The target was holo-[acyl-carrier-protein] synthase from Campylobacter jejuni.

Target sequence: MRVGCDIIAISRIEKIHSRHGKNFLDKFLSPKEQILIKNPATLAGLWAAKEAASKALGVGICELCSFFDIEISKDEKNAPKLKYSQKITKDFNITQTSLSISHDNGFAIAIVAVV

Starting minibinder sequence: SDDERAAKRRAIRRMFRLAEQALRPIRRYLRRSSGLSRAAAERGILRMLRGFADHARREQAKLGFRVEFVISAS

In silico complex, binder last:
Amino acid sequence: MRVGCDIIAISRIEKIHSRHGKNFLDKFLSPKEQILIKNPATLAGLWAAKEAASKALGVGICELCSFFDIEISKDEKNAPKLKYSQKITKDFNITQTSLSISHDNGFAIAIVAVV
Amino acid sequence: SDDERAAKRRAIRRMFRLAEQALRPIRRYLRRSSGLSRAAAERGILRMLRGFADHARREQAKLGFRVEFVISAS
């Protein structure tokens, strides 16, 4: 089992978003993922989730694992779900994932577990 | 053996539950820490995440499989 964790200040993501707008969103979120954004806290949560997912592979965001190798969605219970691309799933022998996101008091935190 | 495989699957589920539930105490800390500076709150959270990593490593030693952690702030 591998676990990746990330923490980020919501204000940092909000500042980047206010400065770069949709260009920032397009660099790390698909159009389908952008629908998940409800406020600055949820946007920071999506960033933390993708960072944590890449850290769970032991590589971070790089040539081996881009932001678009990681897909975040909601299930029917509105719980966050994470998928790696078919390439990453095969290359890292991934059989199961879990994602937990929280934001409170100006921080967003994500934990990703992979086996 | 079938018993070893079943034990490994139970252990993996337990570790997933621990990872998913790790955020509850951190959220309580954040709600109670409104008087802290942002940097102090961040240091506290990182300390709590390292504590969960140490706990998970102790649990993995009992269960006979490895857990690798990567923890950082962005």

All structures were computed models of the binder with its target, and all binding outcomes were predicted from them rather than measured.

## Trial 1: Ala41 to Tyr

Computationally, the binder carrying Ala41 to Tyr bound less favorably than the starting design, which remained the template (the best design so far). Ala41, in the binder's second helix, had rested against target Phe107. With tyrosine, the binder could not be placed reliably. The ring may have been too bulky for this spot, but there were no new contacts to confirm that.

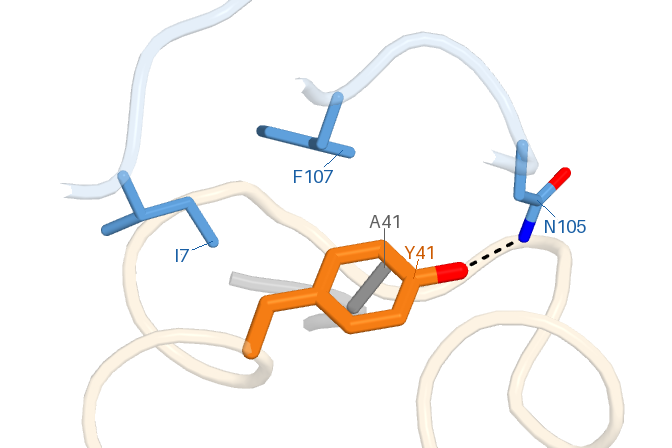
Binder Ala41 to Tyr, with the old side chain in gray, the new one in orange, and target Ile7, Asn105 and Phe107 in blue. These views use one predicted model apiece and draw its polar contacts as dashes; the text follows the consensus of the predictions, so the two can differ.

## Trial 2: Ser72 to Asp

Ser72 to Asp was expected to weaken binding and was dropped. Ser72, on the binder's strand, had paired its backbone with target Cys5 and Ile7 and hydrogen-bonded to target Lys55. Although aspartate can form a salt bridge with lysine, this variant gave no trustworthy complex. Repulsion from nearby target Asp6 was one possible cause.

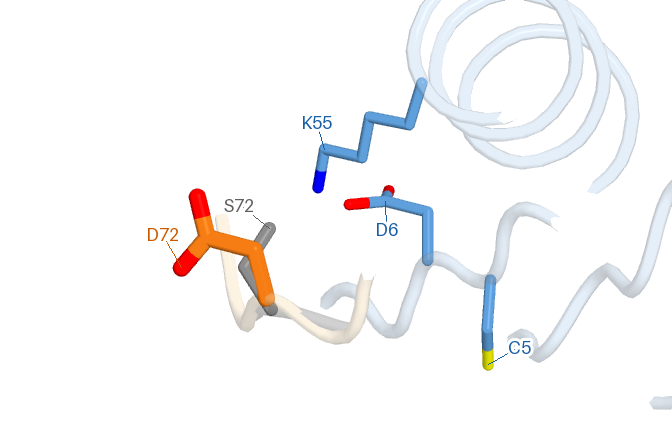
Binder Ser72 to Asp, with target Cys5, Asp6 and Lys55.

## Trial 3: Glu68 to Lys

Glu68 to Lys in the binder was expected to leave affinity for the target intact, and the template was unchanged. This strand position lost its salt bridge to target Arg2 but kept its backbone hydrogen bonds to target Met1 and Val3. Tolerance of a charge reversal suggested that the salt bridge contributed little.

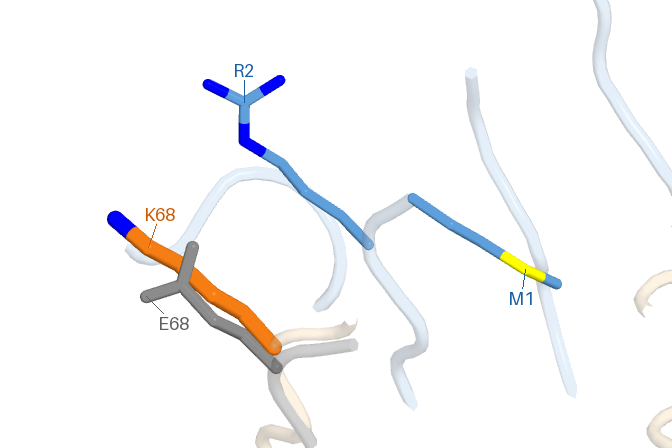
Binder Glu68 to Lys, with target Met1 and Arg2.

## Trial 4: Leu46 to Val

Due to Leu46 to Val, the predicted interaction was undermined, so leucine stayed. Leu46, in the second helix, had only grazed target Ile7, yet the valine variant had no dependable binding arrangement. So slight a contact did not explain the result. The shorter, beta-branched side chain may have disturbed the binder's own helix or core.

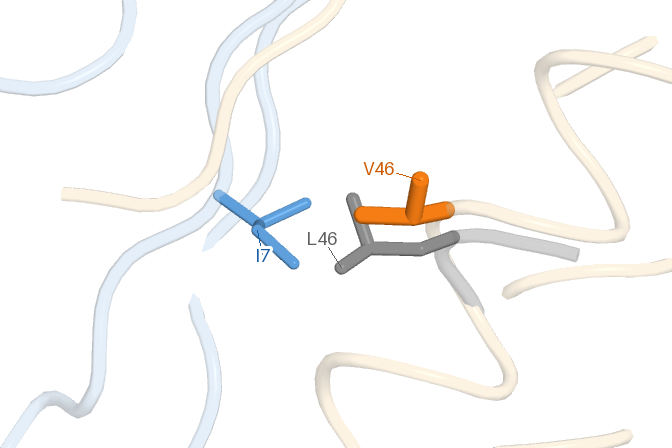
Binder Leu46 to Val, with target Ile7.

## Trial 5: Leu49 to Gly

Computationally, the binder carrying Leu49 to Gly bound less well than the template and was set aside. Leu49 had reached from the second helix to target Cys5, and without it the binder's placement was uncertain. Glycine removes a hydrophobic side chain and tends to destabilize helices, and either effect could have been responsible.

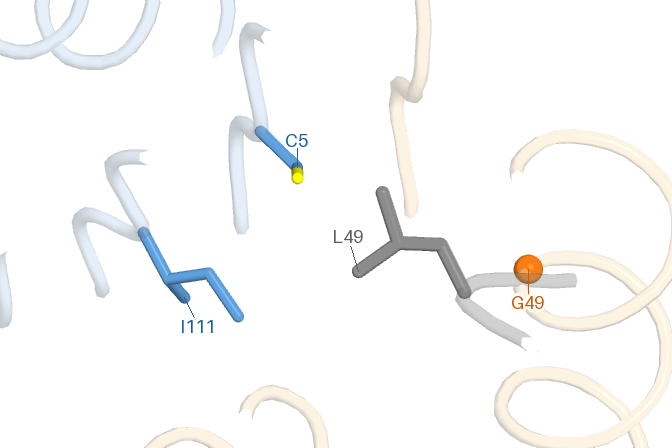
Binder Leu49 to Gly, with target Cys5 and Ile111.

## Trial 6: Ala41 to Arg

Ala41 to Arg was expected to improve binding, and this variant became the template. Arginine kept alanine's contact with target Phe107 and added a hydrogen bond to the backbone of Asn105, in a target loop. Size alone therefore did not account for the tyrosine result. A slender, flexible chain could apparently lie along the target's ring and reach the loop where a rigid aromatic group could not.

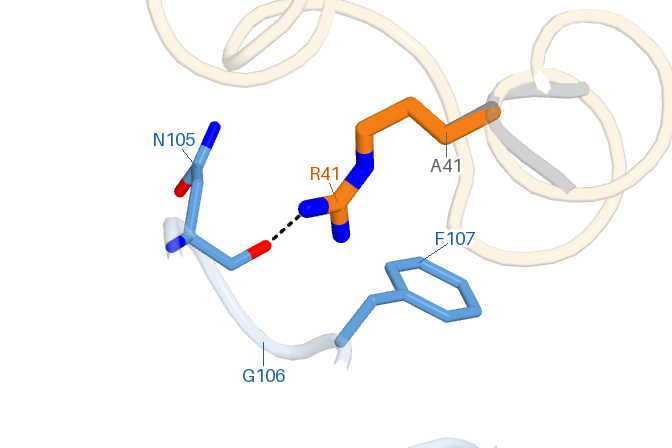
Binder Ala41 to Arg, with target Asn105, Gly106 and Phe107.

## Trial 7: Arg38 to Phe

Arg38 to Phe in the binder was expected to leave affinity about the same and was not adopted. Arg38, in the second helix, had hydrogen-bonded to target Ser11 and leaned on target Phe107. Phenylalanine gave up that bond and spread over target Ala9, Gly106 and Phe107. The added packing seemed to roughly offset what was lost.

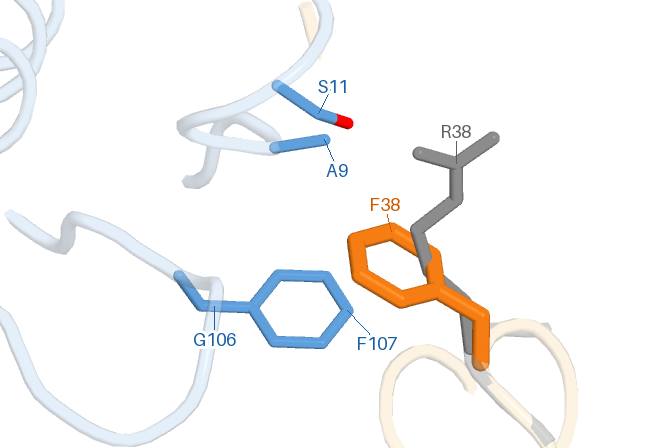
Binder Arg38 to Phe, with target Ala9, Ser11, Gly106 and Phe107.

## Trial 8: Glu42 to Ser

Due to Glu42 to Ser, the modelled interaction was severely undermined, and glutamate was retained. Both side chains touched target Phe107 from the second helix, so the contacts did not explain such a large loss. Serine may have covered less of the target's surface or supported the helix less well.

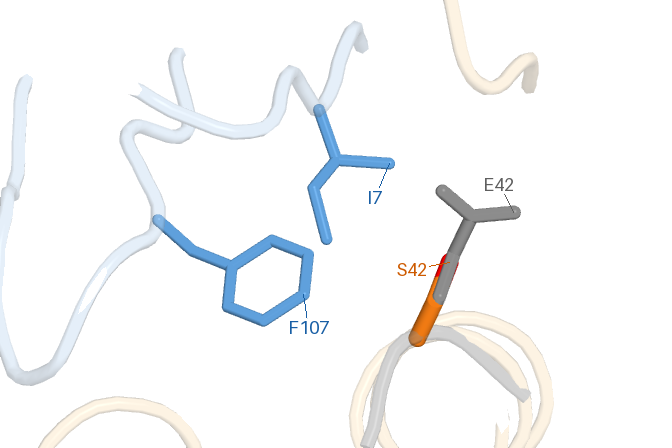
Binder Glu42 to Ser, with target Ile7 and Phe107.

## Trial 9: Arg38 to Leu

Computationally, the binder carrying Arg38 to Leu bound more favorably than the template, and Leu38 was carried forward alongside Arg41. The hydrogen bond to target Ser11 disappeared, leaving only the contact with target Phe107. Since phenylalanine had touched more of the target without benefit, the gain perhaps reflected the fit of a compact, helix-favoring hydrophobic residue against the target's ring.

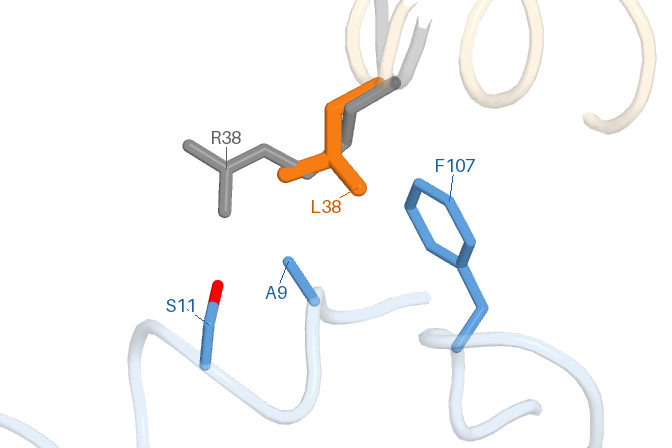
Binder Arg38 to Leu, with target Ala9, Ser11 and Phe107.

## Trial 10: Arg41 to Lys

Arg41 to Lys was expected to leave binding as it was, so the template kept arginine. Lysine reproduced both the hydrogen bond to the backbone of target Asn105 and the contact with target Phe107. This supported the idea that the position suited a long, flexible chain ending in a hydrogen-bond donor.

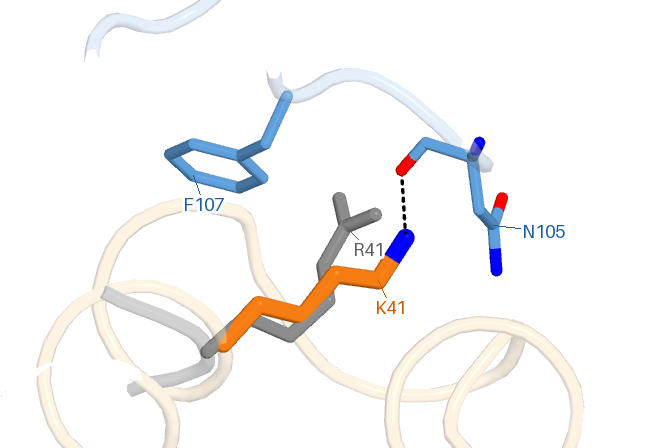
Binder Arg41 to Lys, with target Asn105 and Phe107.

## Trial 11: Val70 to Ile

Val70 to Ile in the binder was expected to lower affinity for the target and was not kept. Like valine, isoleucine paired its strand backbone with target Val3 and Cys5 and lay against target Lys55, but it also reached target Gly58. With no contact lost at this position, the extra one may have reflected crowding.

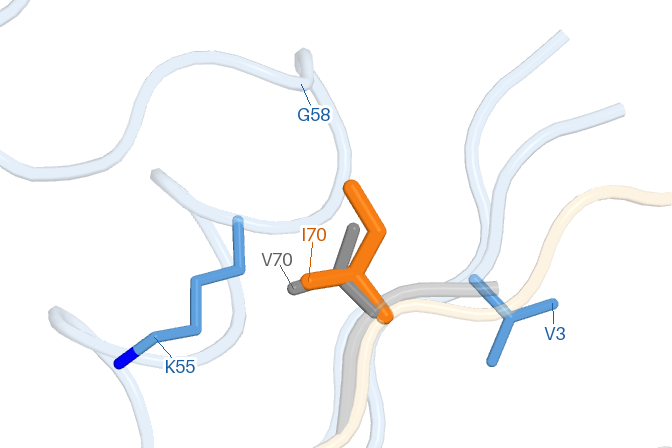
Binder Val70 to Ile, with target Val3, Lys55 and Gly58.

## Trial 12: Ile45 to Val

Due to Ile45 to Val, the predicted interaction was reinforced, and the substitution joined the template. Ile45, in the second helix, had contacted target Ile7, Phe107 and Ile109, whereas valine met only Ile7. Elsewhere, binder loop residue Ser34 gained a hydrogen bond to target Asn105. The smaller side chain may have let the binder settle closer to that target loop.

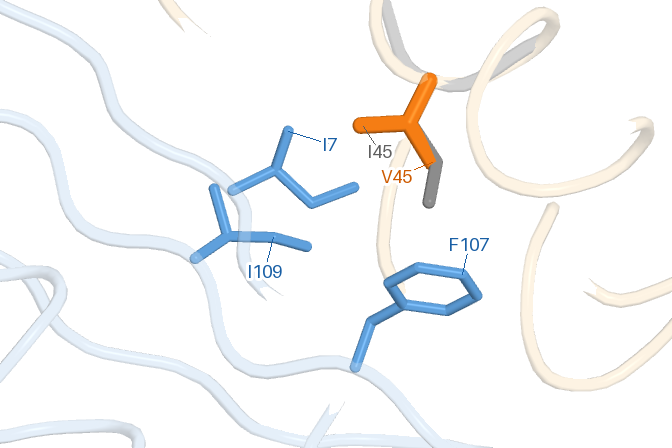
Binder Ile45 to Val, with target Ile7, Phe107 and Ile109.

## Trial 13: Leu23 to Met

Computationally, the binder carrying Leu23 to Met bound comparably to the template, which kept leucine. From the first helix, Leu23 had covered target Ser100, Ile101, Ser102, Ile109 and Ile111. Methionine covered the same patch plus target Ala110. This part of the target's sheet appeared to accept either of these similarly sized hydrophobic residues.

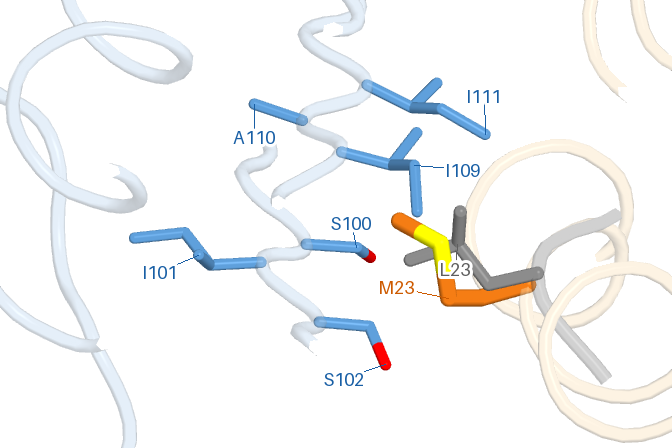
Binder Leu23 to Met, with target Ser100, Ile101, Ser102, Ile109, Ala110 and Ile111.

## Trial 14: Phe16 to Ala

Phe16 to Ala was expected to improve binding greatly, and the variant became the template. Phe16, in the first helix, had pressed against target Met1, Gln96, Thr97, Ser98, Ala113 and Val115, while alanine only brushed target Ser98 and Ser100.

Other contacts shifted along the helix. Binder Lys8 now reached target Thr95 and Val115, and binder Arg9 reached target Gln96. Binder Leu23 lost touch with target Ser100 and Ile101, and binder Arg27 lost its close packing against target Ser102. The ring had plausibly acted as a wedge, holding the start of the helix off the target's sheet despite its own extensive contacts.

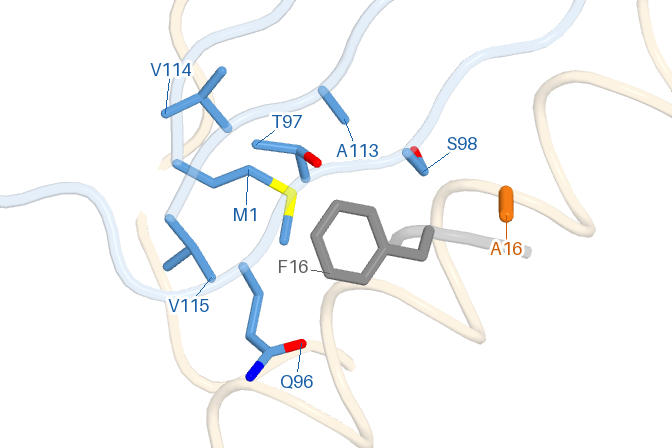
Binder Phe16 to Ala, with target Met1, Gln96, Thr97, Ser98, Ala113, Val114 and Val115.

## Trial 15: Met15 to Ile

Met15 to Ile in the binder was expected to leave affinity intact, and methionine stayed. At this first-helix position, isoleucine preserved the contacts with target Met1 and Ala113 but not the one with target Val3. Binder Val67 meanwhile came into contact with target Met1. These small changes may have cancelled out.

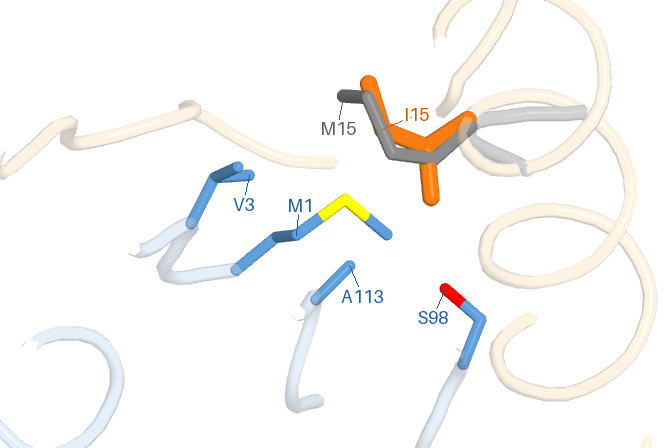
Binder Met15 to Ile, with target Met1, Val3, Ser98 and Ala113.

## Trial 16: Arg27 to Lys

With Arg27 to Lys, the modelled interaction was essentially undisturbed, and the template was unchanged. Arg27, in the first helix, had hydrogen-bonded to target Ser102 and rested on target Asp104. Lysine simply lay against Ser102, which suggested that this hydrogen bond was not essential.

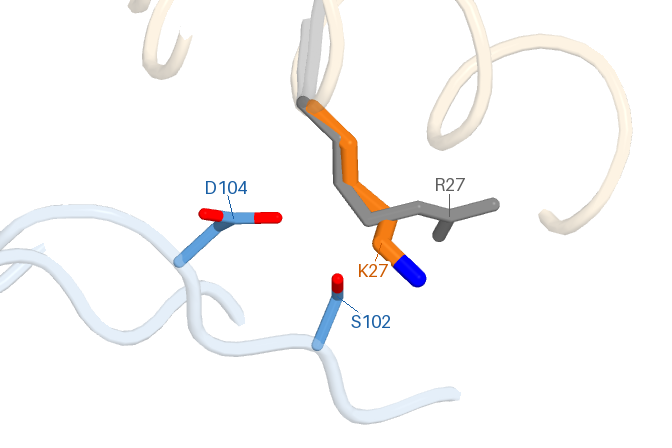
Binder Arg27 to Lys, with target Ser102 and Asp104.

## Trial 17: Val70 to Ala

Computationally, the binder carrying Val70 to Ala bound about as well as the template and did not replace it. Alanine kept the backbone pairing with target Val3 and Cys5 and the contact with target Lys55. Together with the isoleucine result on an earlier template, this suggested a position that worked mainly through its backbone and had limited room.

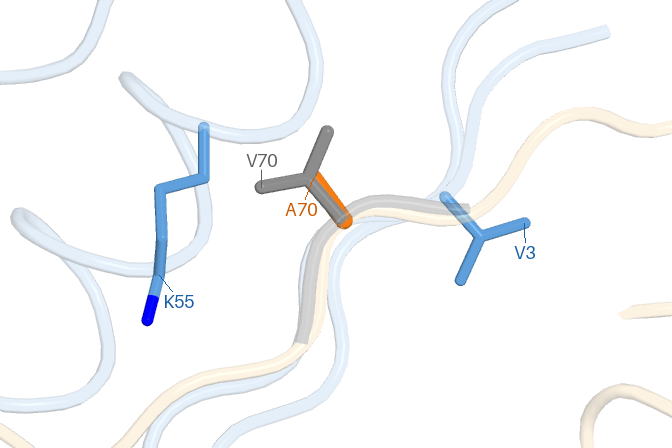
Binder Val70 to Ala, with target Val3 and Lys55.

## The final design

The best design overall was the template from trial 14, which carried Phe16 to Ala, Arg38 to Leu, Ala41 to Arg and Ile45 to Val. Its predicted binding was far better than that of the starting design, and its interface was modelled with confidence.

Final sequence: SDDERAAKRRAIRRMARLAEQALRPIRRYLRRSSGLSLAARERGVLRMLRGFADHARREQAKLGFRVEFVISAS

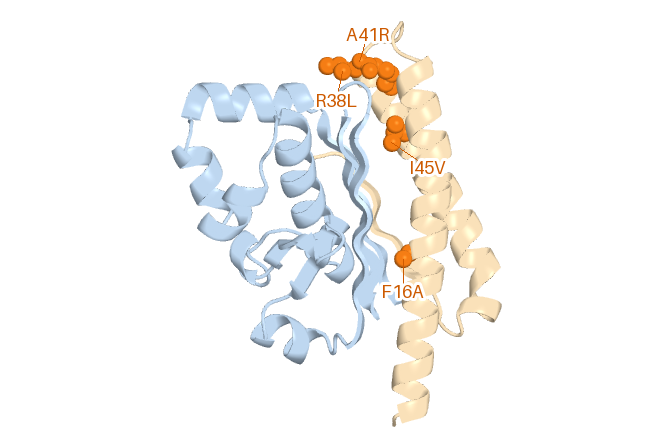
The whole final complex, with the target in pale blue, the binder in pale orange and the side chains that differ from the start as orange spheres.

## What the predictions favored

The favored binder paired its strand with the target's N-terminal strand, with backbone hydrogen bonds running from binder Arg66, Glu68, Val70, Ser72 and Ser74 to target Met1, Val3, Cys5 and Ile7. Binder position 68 tolerated either charge, position 70 suited valine or alanine, and position 72 suited a neutral serine beside target Lys55.

On the target's sheet, the models placed hydrophobic binder residues Ile12, Met15, Leu23, Val45, Leu46 and Leu49 over a surface that included target Cys5, Ile7, Ile109, Ile111, Ala113 and Val115. Similar hydrophobic residues were accepted at binder positions 15 and 23. Smaller ones were favored at two sites: valine at 45 and, most strongly, alanine at 16.

Around target Phe107 and Asn105, the predictions favored leucine at binder position 38, arginine or lysine at 41, and glutamate at 42. Binder Leu30 and Arg31 also engaged this region, the latter through a salt bridge to target Asp104, though neither was varied.

The predictions argued against aromatic rings at binder positions 16 and 41, isoleucine at 70, aspartate at 72, valine at 46, glycine at 49 and especially serine at 42. Overall, they favored side chains sized to the available space over those that merely touched more of the target.